# Minibinder design against a Streptomyces SHOCT domain-containing protein

The target was a SHOCT domain-containing protein from an unclassified Streptomyces.

Target sequence: MANFFMTGAAMLARHADEKLAQRKRESRRRAGAEGRRSAEAARRQSVNNTLDELRRKLTLGMIGRQEFDEAVASLGNQGLSPEGAASTPPPLQP

Starting binder: SELRNAQLIAEVIAERLARDSGLEIEARVYRDKDGDIWARIRWRKNGRPTRYLRLRASSPSEVIRRIVRAVREIVRRRR

Predicted starting complex, target first:
């Protein structure tokens, strides 16, 4: 007896919960997409800053063409830290 | 994600060298179905037909290295 009276209300509550959950998932997807675009723009700016630093060093004679090319190539290996790409890891110069 | 960084670097290099050279240069990095890494470089001097070059490499660093050398040569021939 109590089960029959609660079935309709329970179904409506479950449906409302499912709709809310669906809207939350969609909102998270949109926020994620915006975050990815912002992160991509930041990475592009970081790469440009690193290349500016490397070019400046090349112009000043602090690095050679070969060193410049290798530093640029190493950026492709996922480590897009501007500092790591713009300078050798801890200078090995004694 | 591995190729995402390489693709980004390739795009930035092509844009910077195109700005300095007066050429329209575009570079794309992709992996084929066999797992090989490729770059496709497309460039055009205003008023002339688009030209293409494809490069294969074994790693993201290698493909970037080959892109830099190829774009530098393209720019050199335009000067």
């Amino acid at each position: 007896m109590a089960n029959f009276f609660m079935t309709g209300a329970a179904m409506l509550a479950r449906h409302a919960d499912e709709k809310l959950a669906q809207r939350k998932r969609e909102s998270r997807r949109r926020a994620g997409a915006e975050g990815r675009r912002s992160a991509e723009a930041a990475r592009r700016q970081s790469v440009n800053n690193t290349l500016d630093e490397l070019r400046r060093k090349l112009t000043l004679g602090m690095i050679g063409r070969q060193e410049f090319d290798e530093a640029v190539a190493s950026l492709g290996n996922q480590g897009l830290s501007p500092e790591g790409a713009a300078s050798t890891p801890p200078p090995l110069q004694p | 994600s591995e190729l995402r960084n390489a693709q980004l670097i390739a795009e930035v290099i092509a844009e910077r060298l195109a700005r300095d050279s007066g050429l329209e240069i575009e570079a794309r990095v992709y992996r084929d179905k066999d797992g090989d890494i490729w770059a496709r470089i497309r460039w055009r001097k205003n008023g002339r037909p688009t030209r293409y070059l494809r490069l294969r490499a074994s790693s993201p660093s290698e493909v970037i290295r080959r892109i830099v050398r190829a774009v530098r040569e393209i720019v050199r021939r335009r000067r």

All structures and all effects of edits described here were computed predictions, not measurements.

## 1. Glu2Asn + Arg72His

Binder Glu2, on the first helix, grazed target Gly76 and Gln78. Binder Arg72, on the second, formed a salt bridge with target Asp69 and lay against the like-charged target Arg65. The mutant was a poorer predicted binder than the starting design and had no reliable pose. Shorter, mostly uncharged histidine may have lost the bridge.

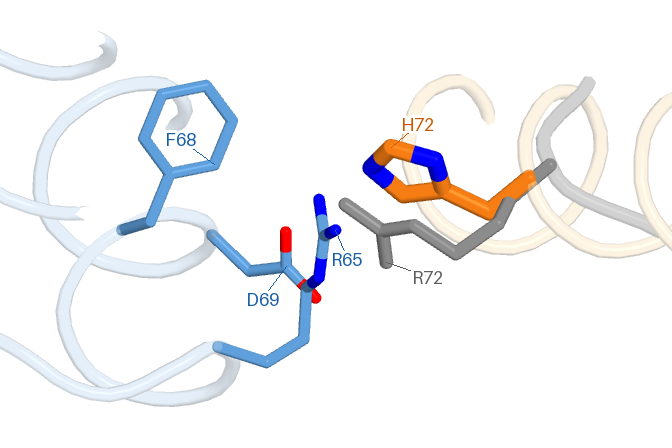
Arg72His near target Arg65, Phe68 and Asp69, with the old side chain gray, the new one orange and target residues blue. Each close-up shows one of several predicted models, with close polar atoms joined by dashes; the text counts only contacts that most of the models share.

## 2. Arg16Leu + Arg72Gln

Binder Arg16, on the first helix, hydrogen-bonded to target Asn48, rested on Leu51 and paired with Asp52; binder Arg72 paired with target Asp69. The edits were predicted to be deleterious, leaving the binder's placement uncertain. Each removed a positive partner for an aspartate, so either could have been responsible.

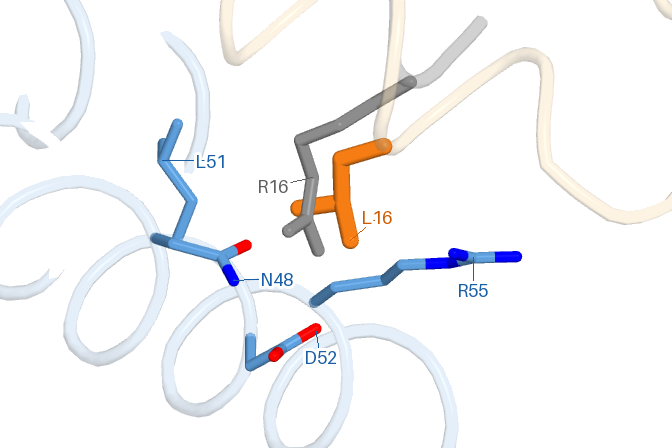
Arg16Leu near target Asn48, Leu51, Asp52 and Arg55.

## 3. Ile9Met + Val12Phe + Arg65Met

On the binder's first helix, Ile9 contacted target Val47 and Leu75, and Val12 contacted target Arg44, Val47 and Leu51. On its second, Arg65 bridged to target Glu70 and touched Ala73. This was a poorer predicted binder, without a dependable pose. Crowding by phenylalanine and loss of the bridge were both plausible causes.

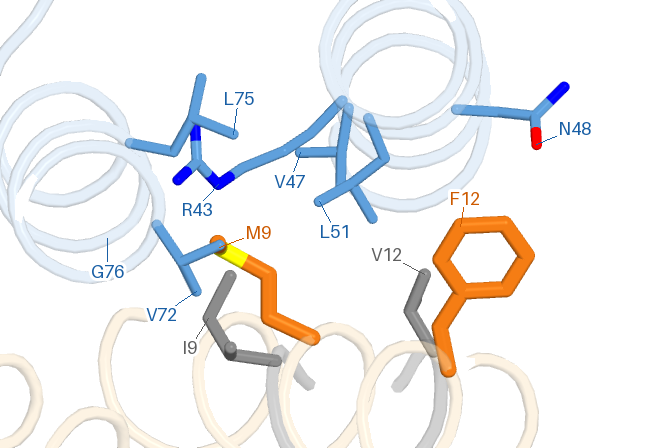
Ile9Met and Val12Phe near target Val47, Leu51 and Leu75.

## 4. Asn5Leu

Binder Asn5, early in the first helix, only brushed the target from Leu75 to Leu80, where a helix gave way to a loop. Leucine was predicted to be deleterious, and no clear docking emerged. Its nonpolar side chain probably suited the exposed backbone there poorly.

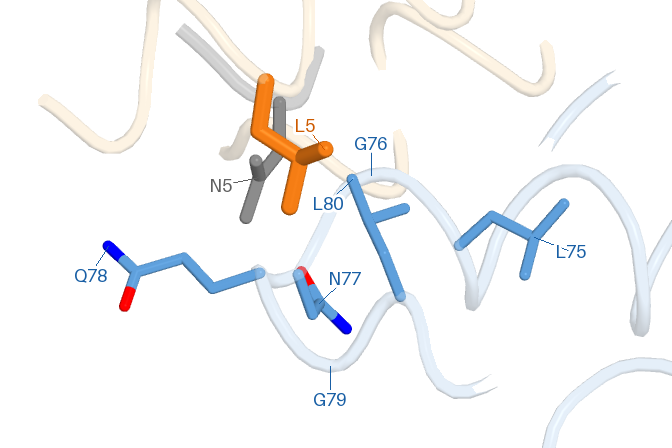
Asn5Leu, laid onto the earlier design's pose, beside target Leu75 to Leu80.

## 5. Leu8Trp + Val12Asp

Binder Leu8 lay against target Arg43, Arg44 and Val47, one helical turn from binder Val12 and its contacts with target Arg44, Val47 and Leu51. The pair gave a poorer predicted binder that could not be placed with confidence. Tryptophan may have been too bulky, and aspartate would have put a charge against hydrophobic side chains.

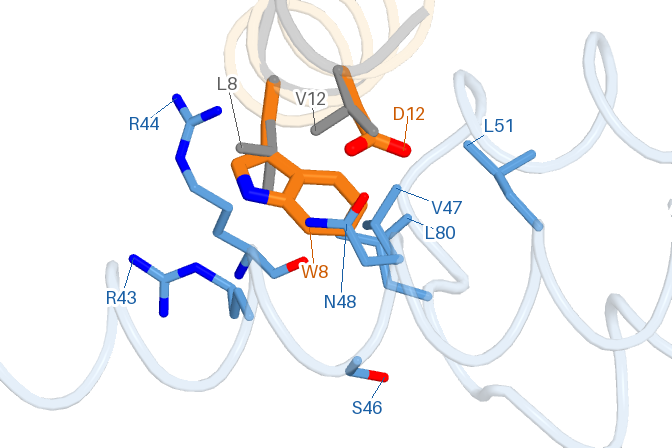
Leu8Trp and Val12Asp, laid onto the earlier design's pose, near target Arg43, Arg44, Val47 and Leu51.

## 6. Ala6Asn + Arg16Met + Pro60Leu

Binder Ala6 and Pro60, on separate helices, both skimmed target Gly76, with Pro60 also near target Asn77. Binder Arg16 engaged target Asn48, Leu51 and Asp52. Together the edits were predicted to be deleterious, and the pose became uncertain. Methionine could not replace arginine's polar bonds, though the other edits may also have mattered.

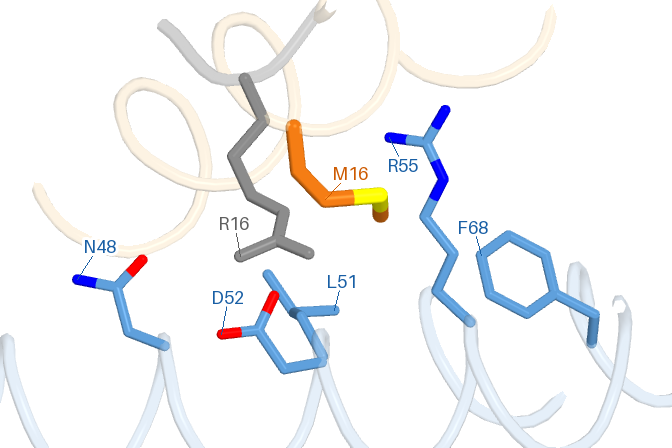
Arg16Met near target Asn48, Leu51 and Asp52.

## 7. Ser61Glu

Binder Ser61, near the start of the second helix, hydrogen-bonded to target Asn77. The edit was predicted to be roughly neutral and was not kept. Glutamate preserved that bonding and added packing with target Ala73 and Ser74, but approached the like-charged Glu70, while binder Val12 lost contact with target Arg44. Gains and losses may have cancelled.

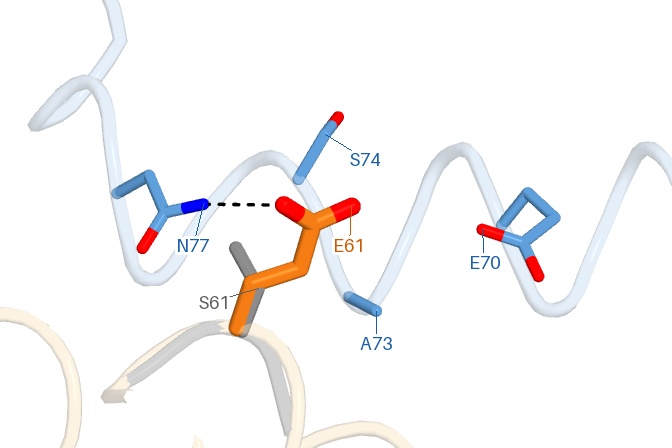
Ser61Glu near target Glu70, Ala73, Ser74 and Asn77.

## 8. Arg4Asn + Leu8Asp

Binder Arg4 formed a salt bridge with target Glu40, close to the like-charged Arg43. Binder Leu8 covered target Arg43, Arg44 and Val47. The result was a poorer predicted binder with no settled pose. Nearby target arginines apparently could not make aspartate worth the loss of both leucine's packing and the Glu40 bridge.

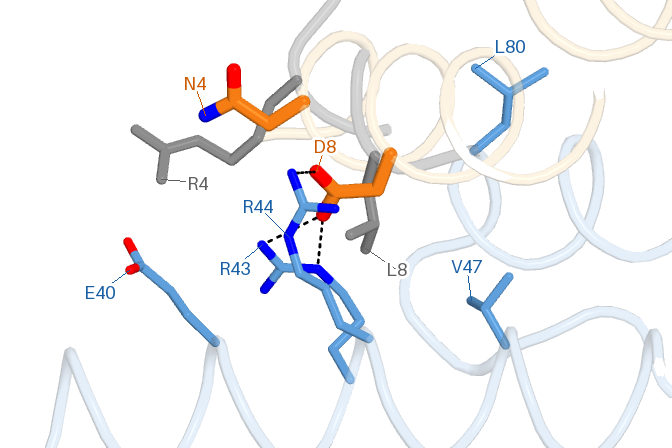
Leu8Asp and Arg4Asn near target Glu40, Arg43, Arg44 and Val47.

## 9. Asn5His + Ile13Val

Both binder residues made only glancing contact, Asn5 with target Leu75 to Leu80 and Ile13 with target Val72. This mutant was a far better predicted binder and became the best design so far. His5 hydrogen-bonded to the backbone of target Leu75 and Gln78 and packed against Gln78 and Gly79. Binder Val13, though smaller than isoleucine, nestled against target Leu51 and Val72. A polar anchor and a closer hydrophobic fit could both have contributed.

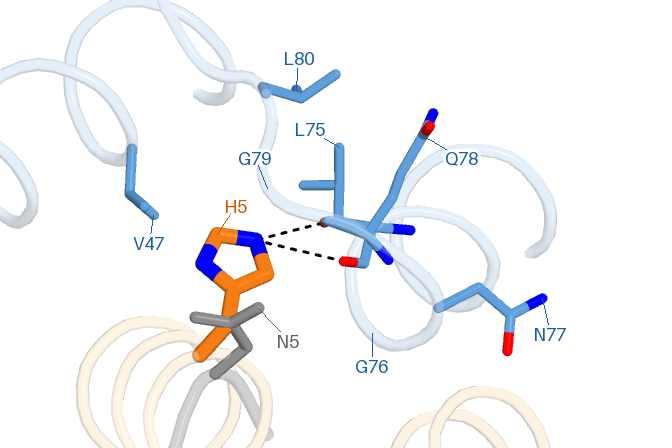
Asn5His beside target Leu75, Gly76, Gln78 and Gly79.

## 10. Glu11Asp + Val12Asn + Glu15Asp

Binder Glu11 and Glu15 both formed salt bridges with target Arg44, while binder Val12 touched target Arg44, Val47 and Leu51. Against the best design so far, the edits were predicted to be strongly deleterious, with no trustworthy pose. The aspartates kept the charge but may have lacked the reach, and asparagine made a hydrophobic contact polar.

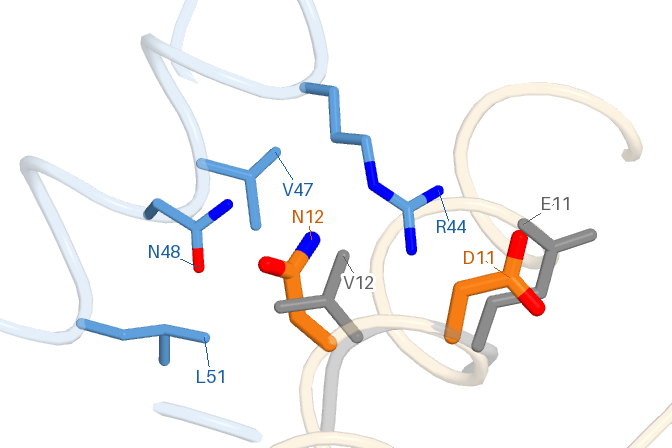
Val12Asn and Glu11Asp, laid onto the earlier design's pose, near target Arg44, Val47 and Leu51.

## 11. Leu8Val + Ile9His + Arg16Gln

Binder Leu8 and Ile9 shared target Val47, also reaching the target's Arg43 and Arg44, and its Leu75, respectively. Binder Arg16 bonded to target Asn48 and Asp52. The mutant was a much poorer predicted binder, and its docking was unresolved. Thinner hydrophobic cover over target Val47 was one possible cause among several.

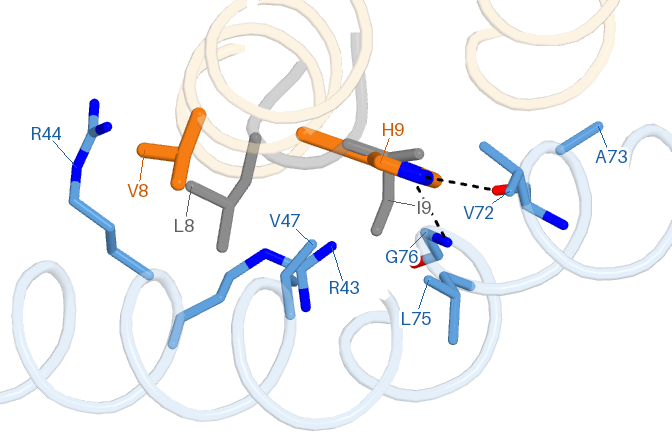
Ile9His and Leu8Val near target Arg44, Val47 and Leu75.

## 12. Val68Ala + Arg72Asn

On the binder's second helix, Val68 lightly touched target Asp69 and Val72, and Arg72 bridged to Asp69. The combination was predicted to be strongly deleterious and yielded no reliable complex. Shortening both side chains probably loosened this helix's hold on the target.

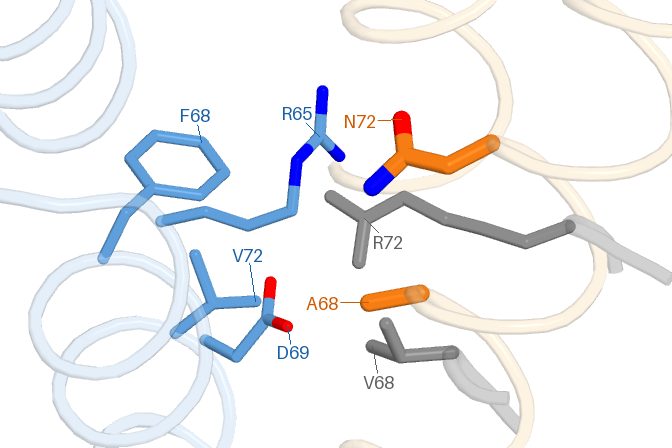
Arg72Asn and Val68Ala near target Arg65, Asp69 and Val72.

## 13. His5Asn

Binder His5 bonded to the backbone of target Leu75 and Gln78; this edit restored asparagine while retaining binder Val13. The reversion was a poorer predicted binder. Asn5 merely skirted target Leu75, Gly76, Gln78 and Leu80, without the hydrogen bonds. This isolated a contribution from histidine, although it did not show what Val13 added.

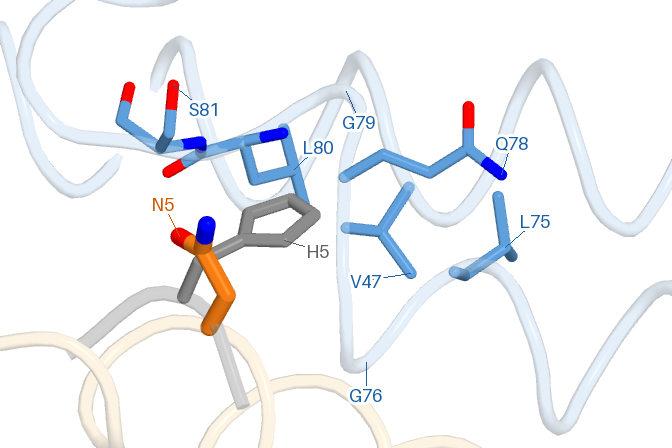
His5Asn beside target Leu75, Gly76, Gln78 and Leu80.

## 14. Val12Met + Glu15Asp

Binder Val12 sat against target Arg44, Val47 and Leu51, and binder Glu15 paired with Arg44. These edits made a much poorer predicted binder, whose position was ill defined. Methionine was hydrophobic but perhaps too long, while aspartate may have been too short for the salt bridge.

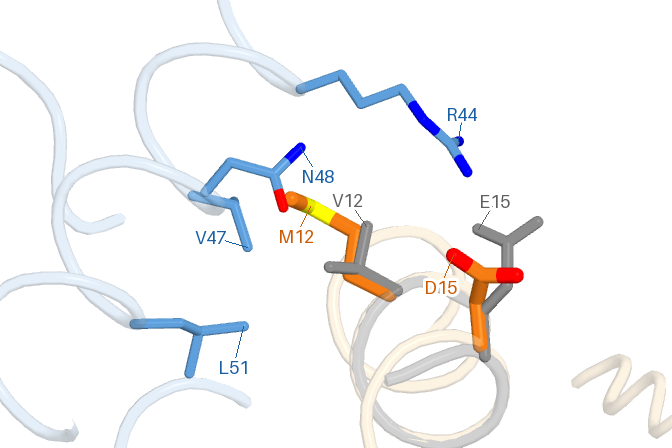
Val12Met and Glu15Asp, laid onto the earlier design's pose, near target Arg44, Val47 and Leu51.

## 15. Leu8Tyr + Arg72Thr

Binder Leu8 rested on target Arg43, Arg44 and Val47, and binder Arg72 met target Arg65 and Asp69. The pair was predicted to be strongly deleterious, and no convincing pose remained. The aromatic ring may have fitted badly, and threonine could not form a salt bridge.

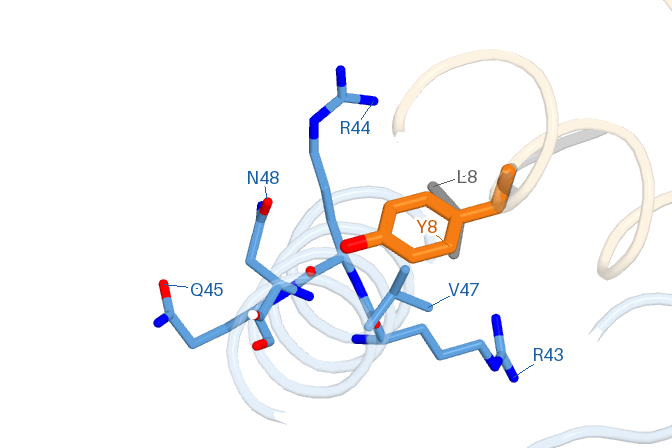
Leu8Tyr, laid onto the earlier design's pose, near target Arg43, Arg44 and Val47.

## 16. His5Gln

Binder His5 packed against target Gln78 and Gly79 and bonded to the nearby target backbone. Glutamine alone gave a far poorer predicted binder, with uncertain docking. Since asparagine also fell short, polarity was evidently not enough; histidine's rigid ring probably combined packing with well-aimed hydrogen bonds.

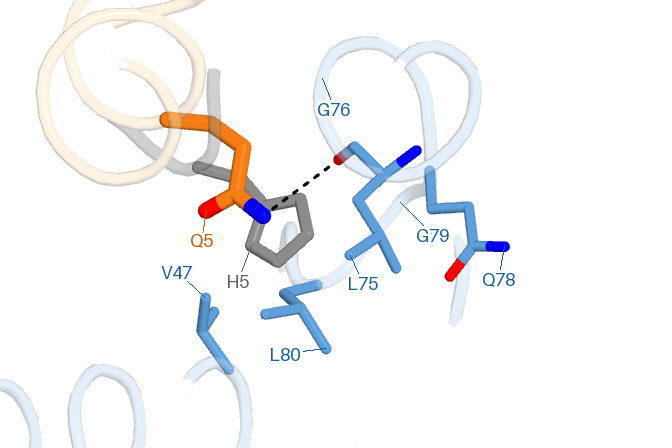
His5Gln beside target Leu75, Gln78 and Gly79.

## 17. Glu2Arg + Leu8Ile + Arg16Tyr

Binder Glu2 had no consistent target contact, Leu8 touched target Arg43, Arg44 and Val47, and binder Arg16 engaged target Asn48, Leu51 and Asp52. The edits were predicted to be beneficial, and all were carried forward.

Binder Tyr16 hydrogen-bonded to target Asp52 and the Leu51 backbone, packing against both and against Arg55. Binder Ile8 met target Glu40, Arg43 and Arg44, while binder Arg2 just grazed target Asn77. Elsewhere, binder Val68 gained packing with target Val72, and binder Val12 lost target Leu51. Tyrosine's mix of packing and bonding may have offset the lost salt bridge, but no edit could be credited alone.

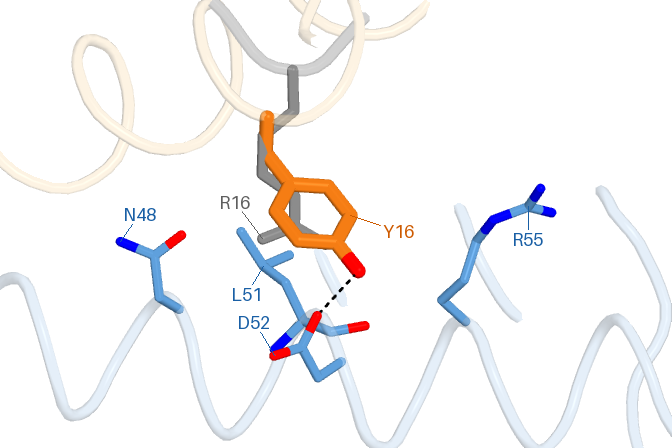
Arg16Tyr near target Asn48, Leu51, Asp52 and Arg55.

## 18. Val12Ile + Tyr16Phe + Arg72Lys

In the best design so far, binder Val12 touched target Arg44 and Val47, Tyr16 bonded to target Leu51 and Asp52, and binder Arg72 paired with target Asp69. This chemically conservative set was predicted to be strongly deleterious.

Binder Phe16 still lay against target Leu51 and Arg55 but made no hydrogen bonds. Binder Ile12 kept valine's contacts, and Lys72 kept the bridge but stopped packing against target Arg65. New contacts from binder His5 to target Arg43 and binder Arg65 to target Glu70 did not compensate. The missing tyrosine hydroxyl was a likely cause, though not an isolated one.

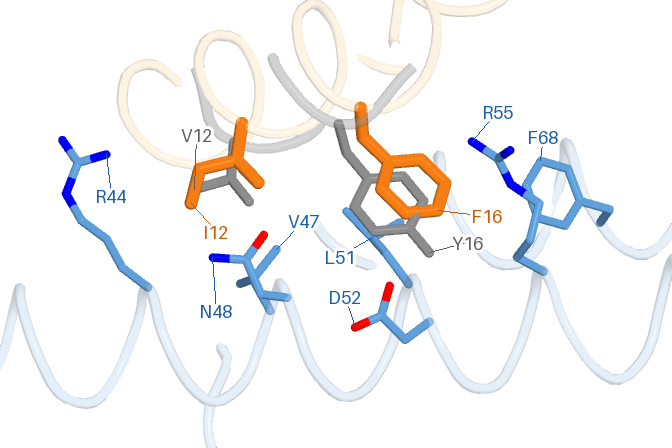
Tyr16Phe and Val12Ile near target Arg44, Val47, Leu51, Asp52 and Arg55.

## 19. Tyr16Asn

Binder Tyr16 spanned target Leu51, Asp52 and Arg55, hydrogen-bonding to the first two. The asparagine mutant was a better predicted binder and was kept. Asn16 hydrogen-bonded to target Asn48, Asp52 and Arg55 and still touched Leu51. Binder Leu17 gained contact with target Phe68, while binder Val68 lost target Asp69. A compact amide, able to both donate and accept hydrogen bonds, seemed to suit this polar patch better than a large ring.

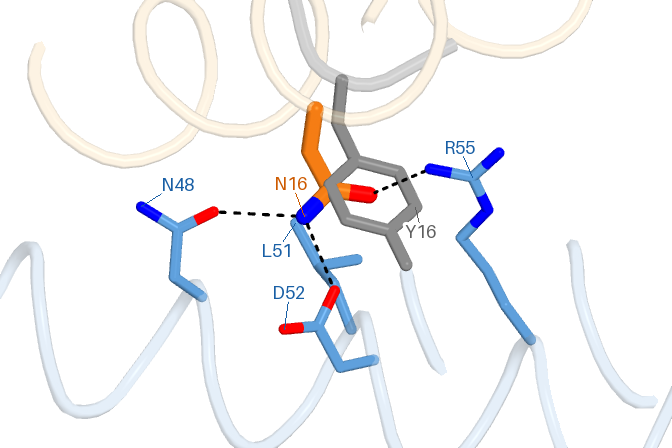
Tyr16Asn near target Asn48, Leu51, Asp52 and Arg55.

## What the predictions favored

Mutant 19 was the best overall and a far better predicted binder than the start, with a confidently modelled interface. It carried Glu2Arg + Asn5His + Leu8Ile + Ile13Val + Arg16Asn.

Final binder: SRLRHAQIIAEVVAENLARDSGLEIEARVYRDKDGDIWARIRWRKNGRPTRYLRLRASSPSEVIRRIVRAVREIVRRRR

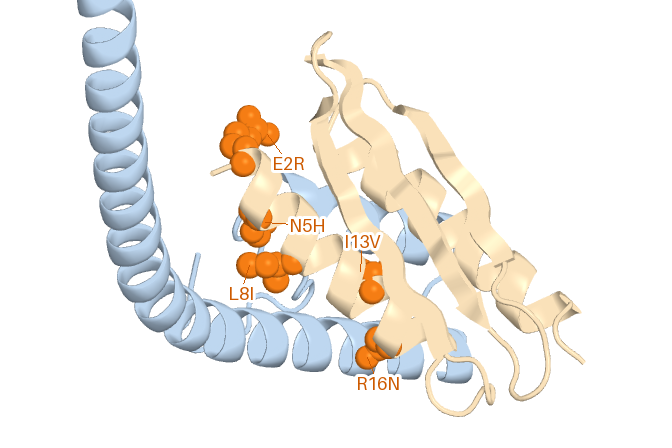
The final complex, with the target pale blue, the binder pale orange and side chains that differ from the start as orange spheres.

The predictions favored an aliphatic core: binder Ile9, Val12, Val13, Leu17, Ile64 and Val68 over target Val47, Leu51, Phe68, Val72, Ala73 and Leu75, with binder Ile8 against target Arg43 and Arg44. Single edits most clearly supported two polar anchors, binder His5 on the backbone of target Leu75 and Gln78, and binder Asn16 among target Asn48, Asp52 and Arg55. Around these, long charged side chains formed salt bridges, from binder Arg4, Glu11, Arg19, Arg65 and Arg72 to target Glu40, Arg44, Asp52, Glu70 and Asp69, respectively.

The predictions disfavored leucine, asparagine and glutamine at binder position 5. They also argued against aromatic or acidic residues at 8, larger or polar residues at 12, purely nonpolar residues at 16, shortening Glu11 or Glu15, and replacing Arg72, although each of those was tested only alongside other edits.